Designing a minibinder for a DUF218 domain-containing protein

How can a small protein satisfy a surface where acids and bases sit beside aromatic and aliphatic side chains? Burying a charge costs hydration, while nonpolar groups must fit closely to contribute. This site on the DUF218 domain-containing protein of Granulibacter bethesdensis poses that problem to a 72-residue minibinder. All structures and binding outcomes here are computational estimates, and none has been measured.

Target sequence: MTHPSPRPGQRPCIVIFGAAVHPGGIPSPTLRRRVEAAHALGQTIPDVLFMPTGGVGRHGPAEAEIMRRLLLTLGVSDAAILMEPTGTDTLSSAKAVAALLREDGACHAPVFVATSRYHMGRCVTLLRLAGIAASAGIAPDFRASGEWKWWLRDWLAWPYDVMLMTVWRLNQLMTCSRHSTTG

Starting binder: MSIDFDEEKKSEDYQRIVDILDDPDSDGDGKSRREAESAANFLLMVASLSGDPGVVRAVFKNFADLLEELAQ

Structure prediction before any mutation:
């Protein structure tokens, strides 16, 4: 099947939020679990687009690139993958994903989030504040020793990120309004 | 007196909080540090409502001490 470049916003999309990449490009267990869960969900959705998001953390390559490689190993066609390899945190990943999904105008297709349970609420909230009608897709059924730090970090970061996203979104709307009046 | 966020982020106790919440072997390696900064910045934002740098620094010290105790 010859296929054109993916057209985000026109296909059901699973956004996969990244996790640690270890030295040598080794996916962390969390990263692997998120991809595997996303792949399982994708098997139930016709014409799905996988959208791994995450840039270079402490160790390269980008989290999105490692997730793409995992998806390819699982048998996903490269044409069904659109990477977002620049996000440096949840906030910037949500912004970049929203920009890609709106490249051809309004996003009309469902958007599902694949991430760890402790991270799901913040990811969905930030995407929705960025103007994407995202919903929880799937989270791996796993609990790690020491997970309390991840819950605490995410819980404290959530209100700060919400404030930043809200300000960013309001500035966008104000800029759009000014363009309309000068136009 | 207004709170200078950039100056308060240089404090030792702010960095202690970020270091404790930044787990390079956990979820979001490089993201983990930026995520830890977002969490610490929430505390900075809330403590800054006092308008008093002394209160901000006391909040950071007490929270960092608590986190270190919990992490042991």
């Amino acid at each position: 099947m010859t296929h054109p470049s993916p057209r985000p916003g026109q296909r059901p999309c699973i956004v996969i939020f990244g996790a640690a990449v270890h030295p040598g490009g080794i996916p962390s267990p969390t990263l692997r679990r998120r991809v595997e869960a996303a792949h399982a969900l994708g098997q139930t959705i016709p014409d799905v687009l996988f959208m791994p998001t995450g840039g270079v953390g402490r160790h390269g390559p980008a989290e999105a690139e490692i997730m793409r490689r995992l998806l390819l190993t699982l048998g996903v066609s490269d044409a069904a993958i659109l990477m977002e390899p620049t996000g440096t945190d949840t906030l910037s990943s949500a912004k970049a994903v929203a920009a890609l999904l709106r490249e051809d105008g309004a996003c009309h297709a469902p958007v599902f989030v694949a991430t760890s349970r402790y991270h799901m609420g913040r990811c969905v909230t930030l995407l929705r504040l960025a103007g994407i009608a995202a919903s929880a897709g799937i989270a791996p059924d796993f609990r790690a020793s020491g997970e309390w730090k991840w819950w605490l970090r995410d819980w404290l970061a959530w209100p700060y990120d919400v404030m930043l996203m809200t300000v960013w979104r309001l500035n966008q709307l104000m800029t759009c309004s000014r363009h309309s009046t000068t136009g | 007196m207004s709170i200078d966020f950039d100056e308060e982020k240089k404090s030792e106790d702010y960095q202690r909080i970020v270091d404790i919440l930044d787990d390079p072997d956990s979820d979001g390696d490089g993201k983990s540090r930026r995520e830890a900064e977002s969490a610490a910045n929430f505390l900075l934002m809330v403590a800054s409502l006092s308008g008093d740098p002394g209160v901000v620094r006391a909040v950071f010290k007490n929270f960092a001490d608590l986190l270190e105790e919990l992490a042991q």

Each trial mutates the best design so far and is compared with it.

Does E35L, in the binder's third helix, qualify as an improvement? It doesn't; predicted binding falls sharply. The glutamate forms a salt bridge with target R122 and hydrogen bonds with target T90, including its backbone. Leucine can do neither, which probably explains why no reliable bound arrangement emerges.

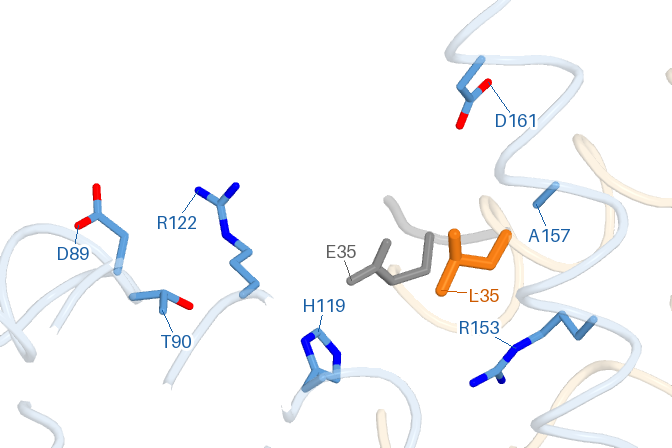
E35L near target T90 and R122, with the old side chain gray, the new one orange and target residues blue. Only one of the repeated predictions is pictured each time, with dashes for its possible hydrogen bonds; the text goes by what most predictions agree on, which may be fewer bonds.

What does the neighbouring mutation R34L do to complex formation? It is predicted to leave it essentially unaffected. Arginine and leucine both rest against target T88 and D89, so the charge appears dispensable here. The binder keeps R34.

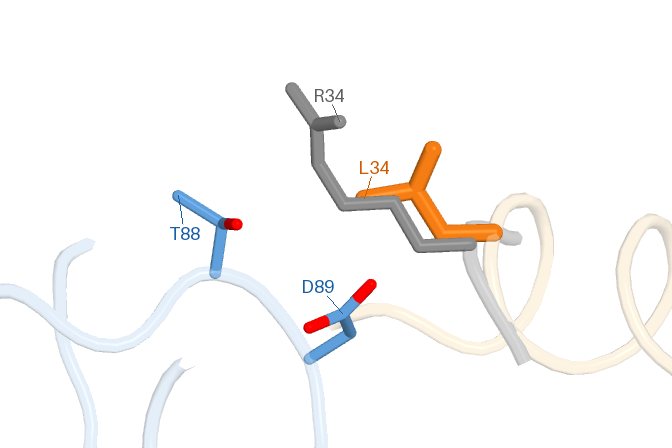
R34L beside target T88 and D89.

Does E35D make the association less stable? No, it is predicted to become more stable, and the mutation is kept. Aspartate gives up packing against target R153 but preserves the bonds to target T90 and R122, still near the like charge of target D161. Binder R34 gains a hydrogen bond to target T88. The shorter acid may let this helix settle more comfortably.

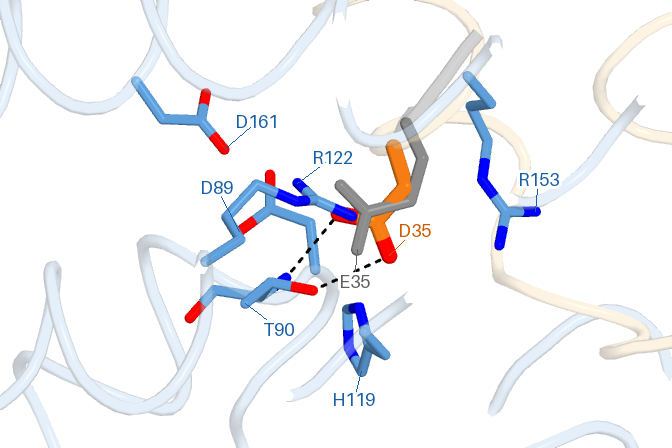
E35D among target D89, T90, R122, R153 and D161.

Do D29M and A39F together enhance affinity, reduce it or leave it alone? They greatly reduce predicted affinity, leaving no dependable model of the complex. In the binder's loop, D29 pairs with target R34 and R153, while helical A39 nestles against target R153, L156 and A157. Lost charge, added bulk or both could be responsible.

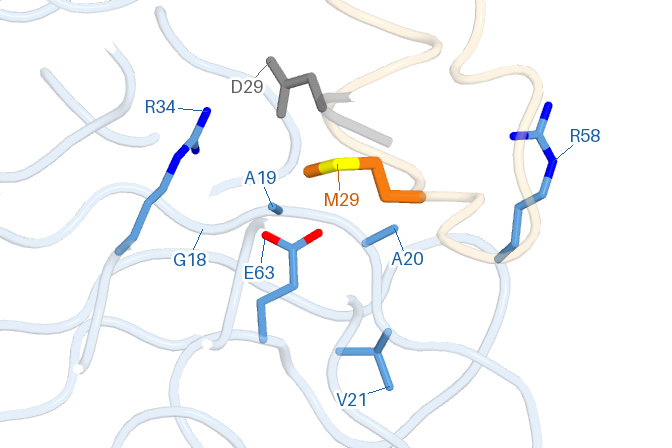
D29M laid onto the earlier design's pose, near target A19, A20, R34 and R58.

Does D29E with D35E earn a place? It doesn't; predicted binding is flat. Binder E29 loses both salt bridges and packs only against target W150, whereas E35 retains the aspartate's contacts. The backbone of binder L21 gains a hydrogen bond to target R153. Compensation is possible, but the salt bridges at 29 seem expendable, and aspartate's advantage at 35 may depend on context.

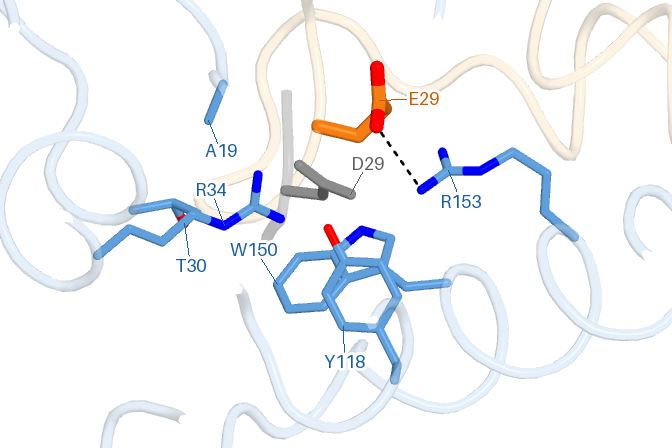
D29E near target R34, Y118, W150 and R153.

What should A39V alone do to complex formation? It is predicted to disfavour it strongly, and no trustworthy pose is found. Alanine's methyl already meets target R153, L156 and A157, so valine's branch probably has no room. Crowding could also account for the earlier result with phenylalanine.

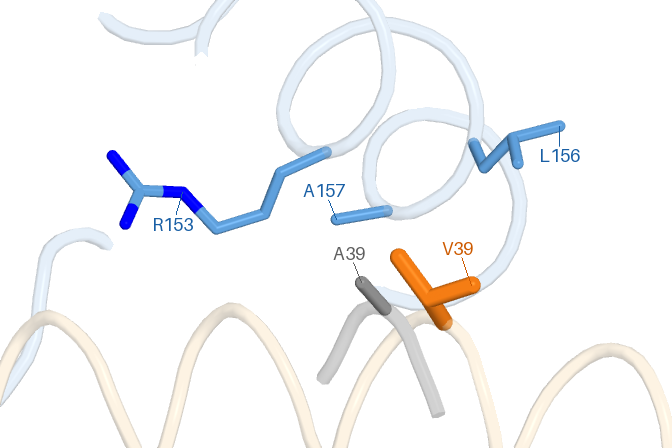
A39V facing target R153, L156 and A157.

Does N41G destabilise the association? Yes, the modelled association becomes less stable. Asparagine lies against target Y160, which glycine only grazes. Glycine may also loosen the binder's third helix.

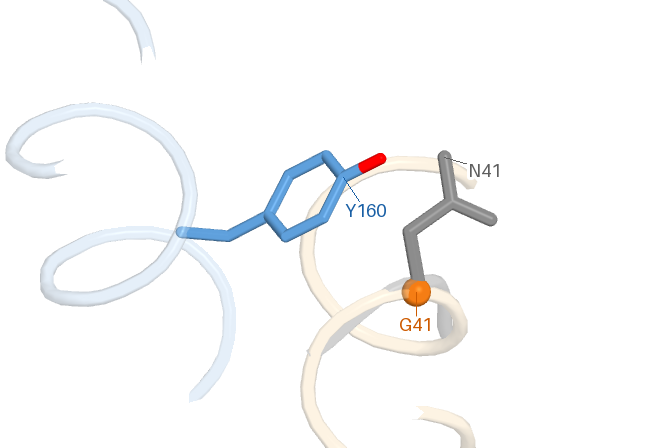
N41G beside target Y160.

How should S38R, on the same helix, be classified? It is affinity-reducing in the prediction. Serine packs against target A157 and hydrogen bonds to target D161. Arginine gains salt bridges to target D89 and D161 and reaches target Y160 and L164, but binder D35 loses its bond to the backbone of target T90. The long side chain may disturb that network more than its new contacts repay.

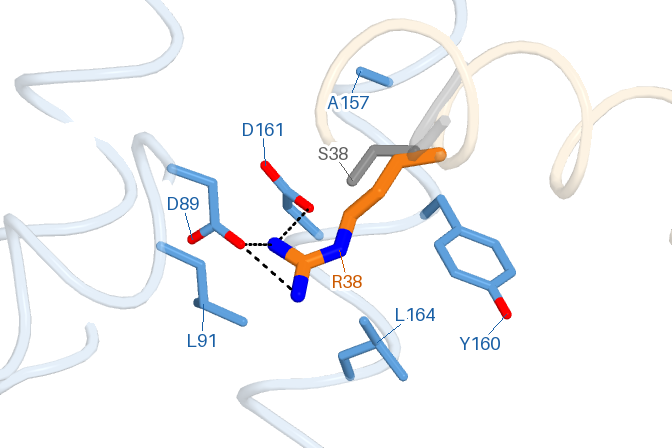
S38R among target D89, A157, Y160, D161 and L164.

Is F42S worth keeping? It isn't; predicted binding goes down. Phenylalanine, also on the third helix, covers target L156, P159 and Y160. Serine still touches P159 and hydrogen bonds to the backbone of the other two, and the binder's loop gains hydrogen bonds as well. These apparently cannot replace the ring's nonpolar surface.

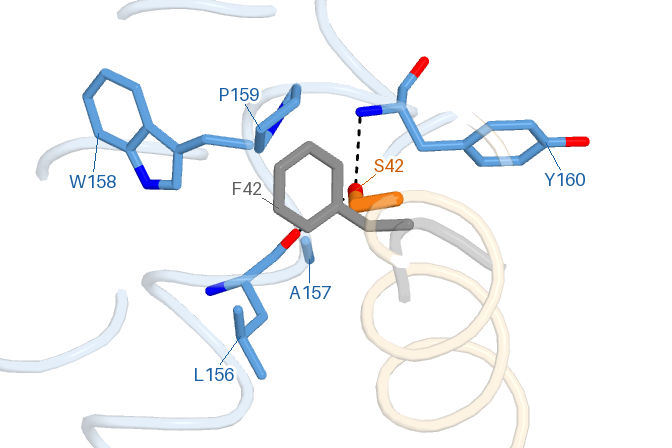
F42S beside target L156, P159 and Y160.

How does the loop mutation P24G affect complex formation? Little change is predicted, and proline stays. Its packing against target R58 mostly disappears, while binder D25 gains hydrogen bonds to target H22 and H59, and binder D27 pairs with target R33. The loop seems able to trade one contact for another.

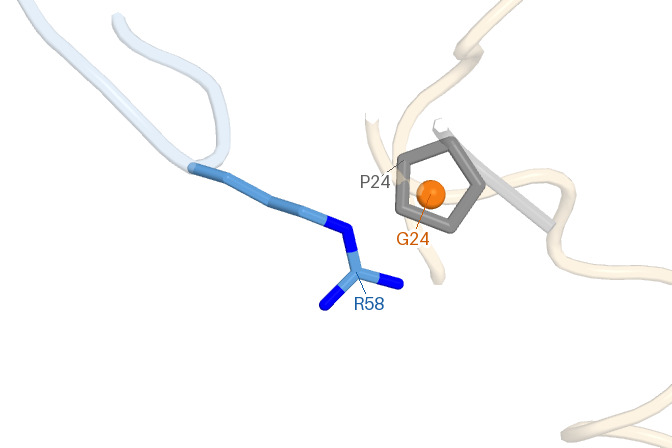
P24G beside target R58.

Do L21F and L67V together make the association less stable? No, predicted stability rises, and both are carried forward. On the binder's second helix, F21 adds target K149 and L156 to leucine's contacts with target L152 and R153. On the fourth, V67 packs against target W148, which leucine only brushed. Binder D27 also pairs with target R33, and binder G28 gains a backbone hydrogen bond to target A20. Fuller packing plausibly helps, though neither mutation can be credited alone.

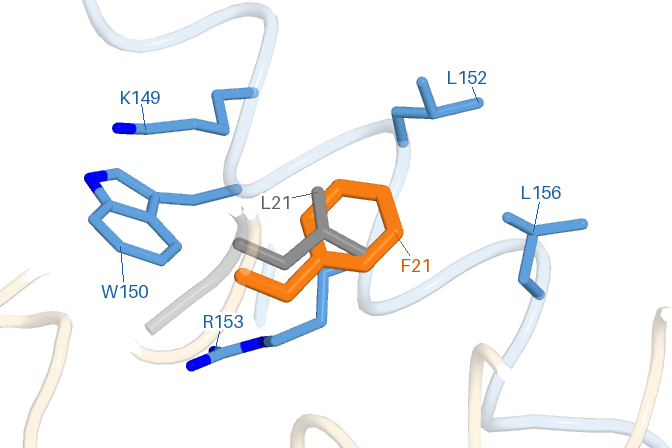
L21F against target K149, W150, L152, R153 and L156.

Where does D35N with N41Y fall: enhancing, reducing or neutral? The pair strongly reduces predicted affinity. Binder N35 hydrogen bonds to target R122 and the backbone of target T90, but the salt bridge is gone, and Y41 packs against target Y160 as asparagine did. Binder F21 and D23 lose their packing and salt bridge, respectively, with target K149. The missing charge is the likelier cause, given E35L, although tyrosine is not tested separately.

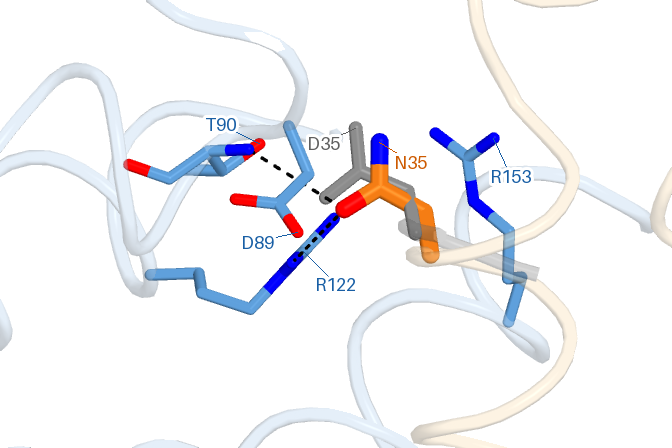
D35N near target D89, T90, R122 and R153.

Does D27R qualify as an improvement? It doesn't; predicted binding is about level. This loop aspartate hydrogen bonds to target T30 and pairs with target R33, whereas arginine scarcely reaches T30. Other loop bonds vanish too, while binder K31 gains packing against target D89. The contacts do not explain why so little changes.

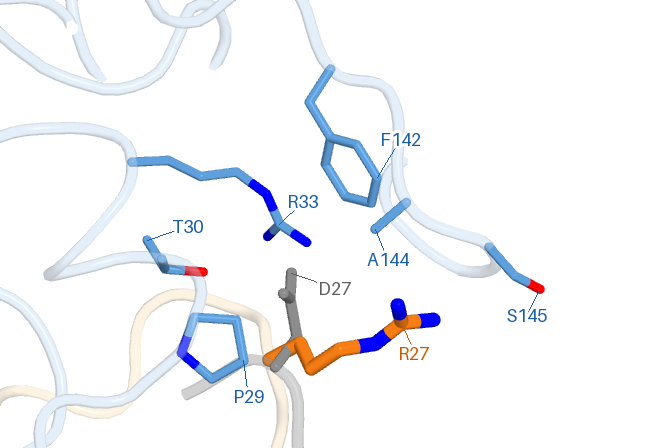
D27R near target P29, T30 and R33.

What does L70K, on the fourth helix, do to complex formation? It is predicted to favour it, and lysine is kept. Both residues pack against target W148, so the contacts offer no clear reason. Lysine might lay its carbon chain along the ring while exposing its charge to water.

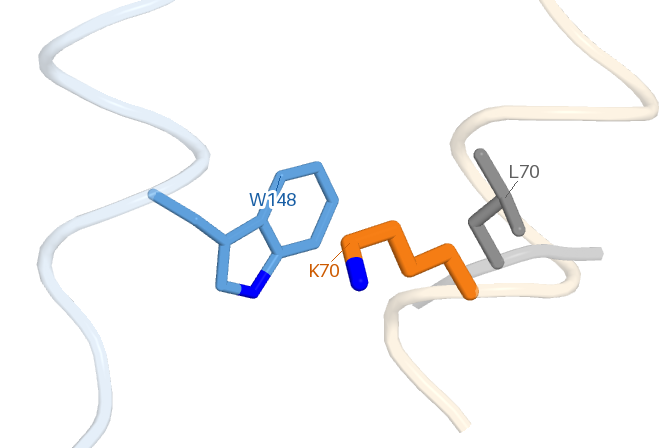
L70K beside target W148.

Do A39I and A71T together destabilise the association? Yes, it is predicted to become far less stable, with no credible bound pose. Binder A71 lies against target W148, and binder A39 against target R153, L156 and A157. Threonine's effect is unresolved, but isoleucine fits the pattern of crowding suggested by A39V.

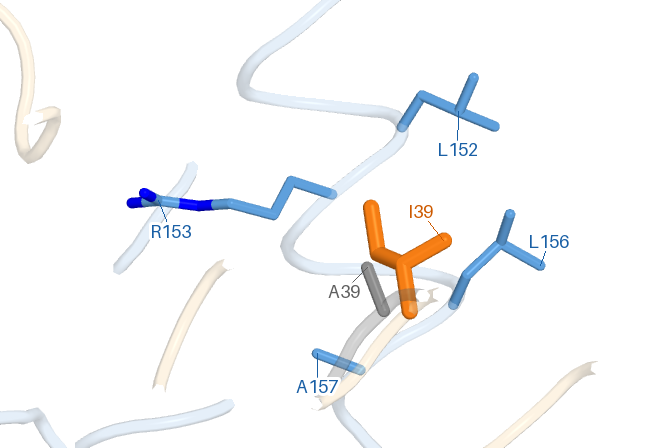
A39I facing target L152, R153, L156 and A157.

The best design overall carries L21F, E35D, L67V and L70K. It is predicted to bind far better than the start, with a confidently modelled interface.

Final binder: MSIDFDEEKKSEDYQRIVDIFDDPDSDGDGKSRRDAESAANFLLMVASLSGDPGVVRAVFKNFADLVEEKAQ

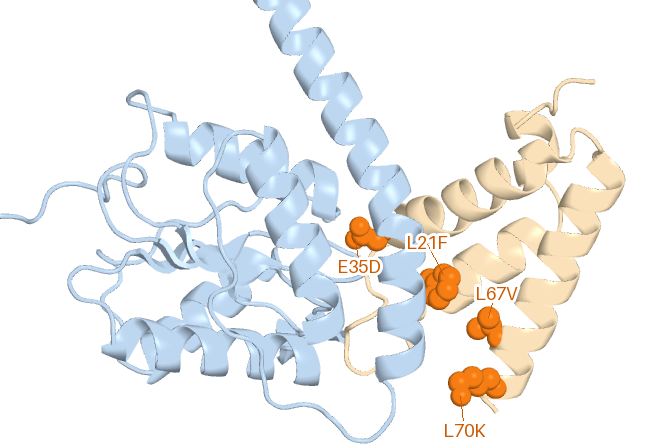
The final complex, with the target pale blue, the binder pale orange and side chains differing from the start as orange spheres.

What, then, does this target want? The predictions favour a binder whose third helix fits closely: an acid at 35, here aspartate, for target T90 and R122; alanine at 39 against target R153, L156 and A157; a small hydrogen-bonding residue at 38 for target D161; a side chain at 41 to meet target Y160; and a large nonpolar group at 42 over target L156 and P159.

On the flanking helices, they favour binder F21 along target K149 to L156, paired with V67 at target W148, and K70 beside the same tryptophan. Binder positions 24, 27 and 34 appear more forgiving. The predictions argue against removing the charge at 35, enlarging 39, putting arginine at 38 or cutting back 41 or 42, even where the change brings new salt bridges or hydrogen bonds.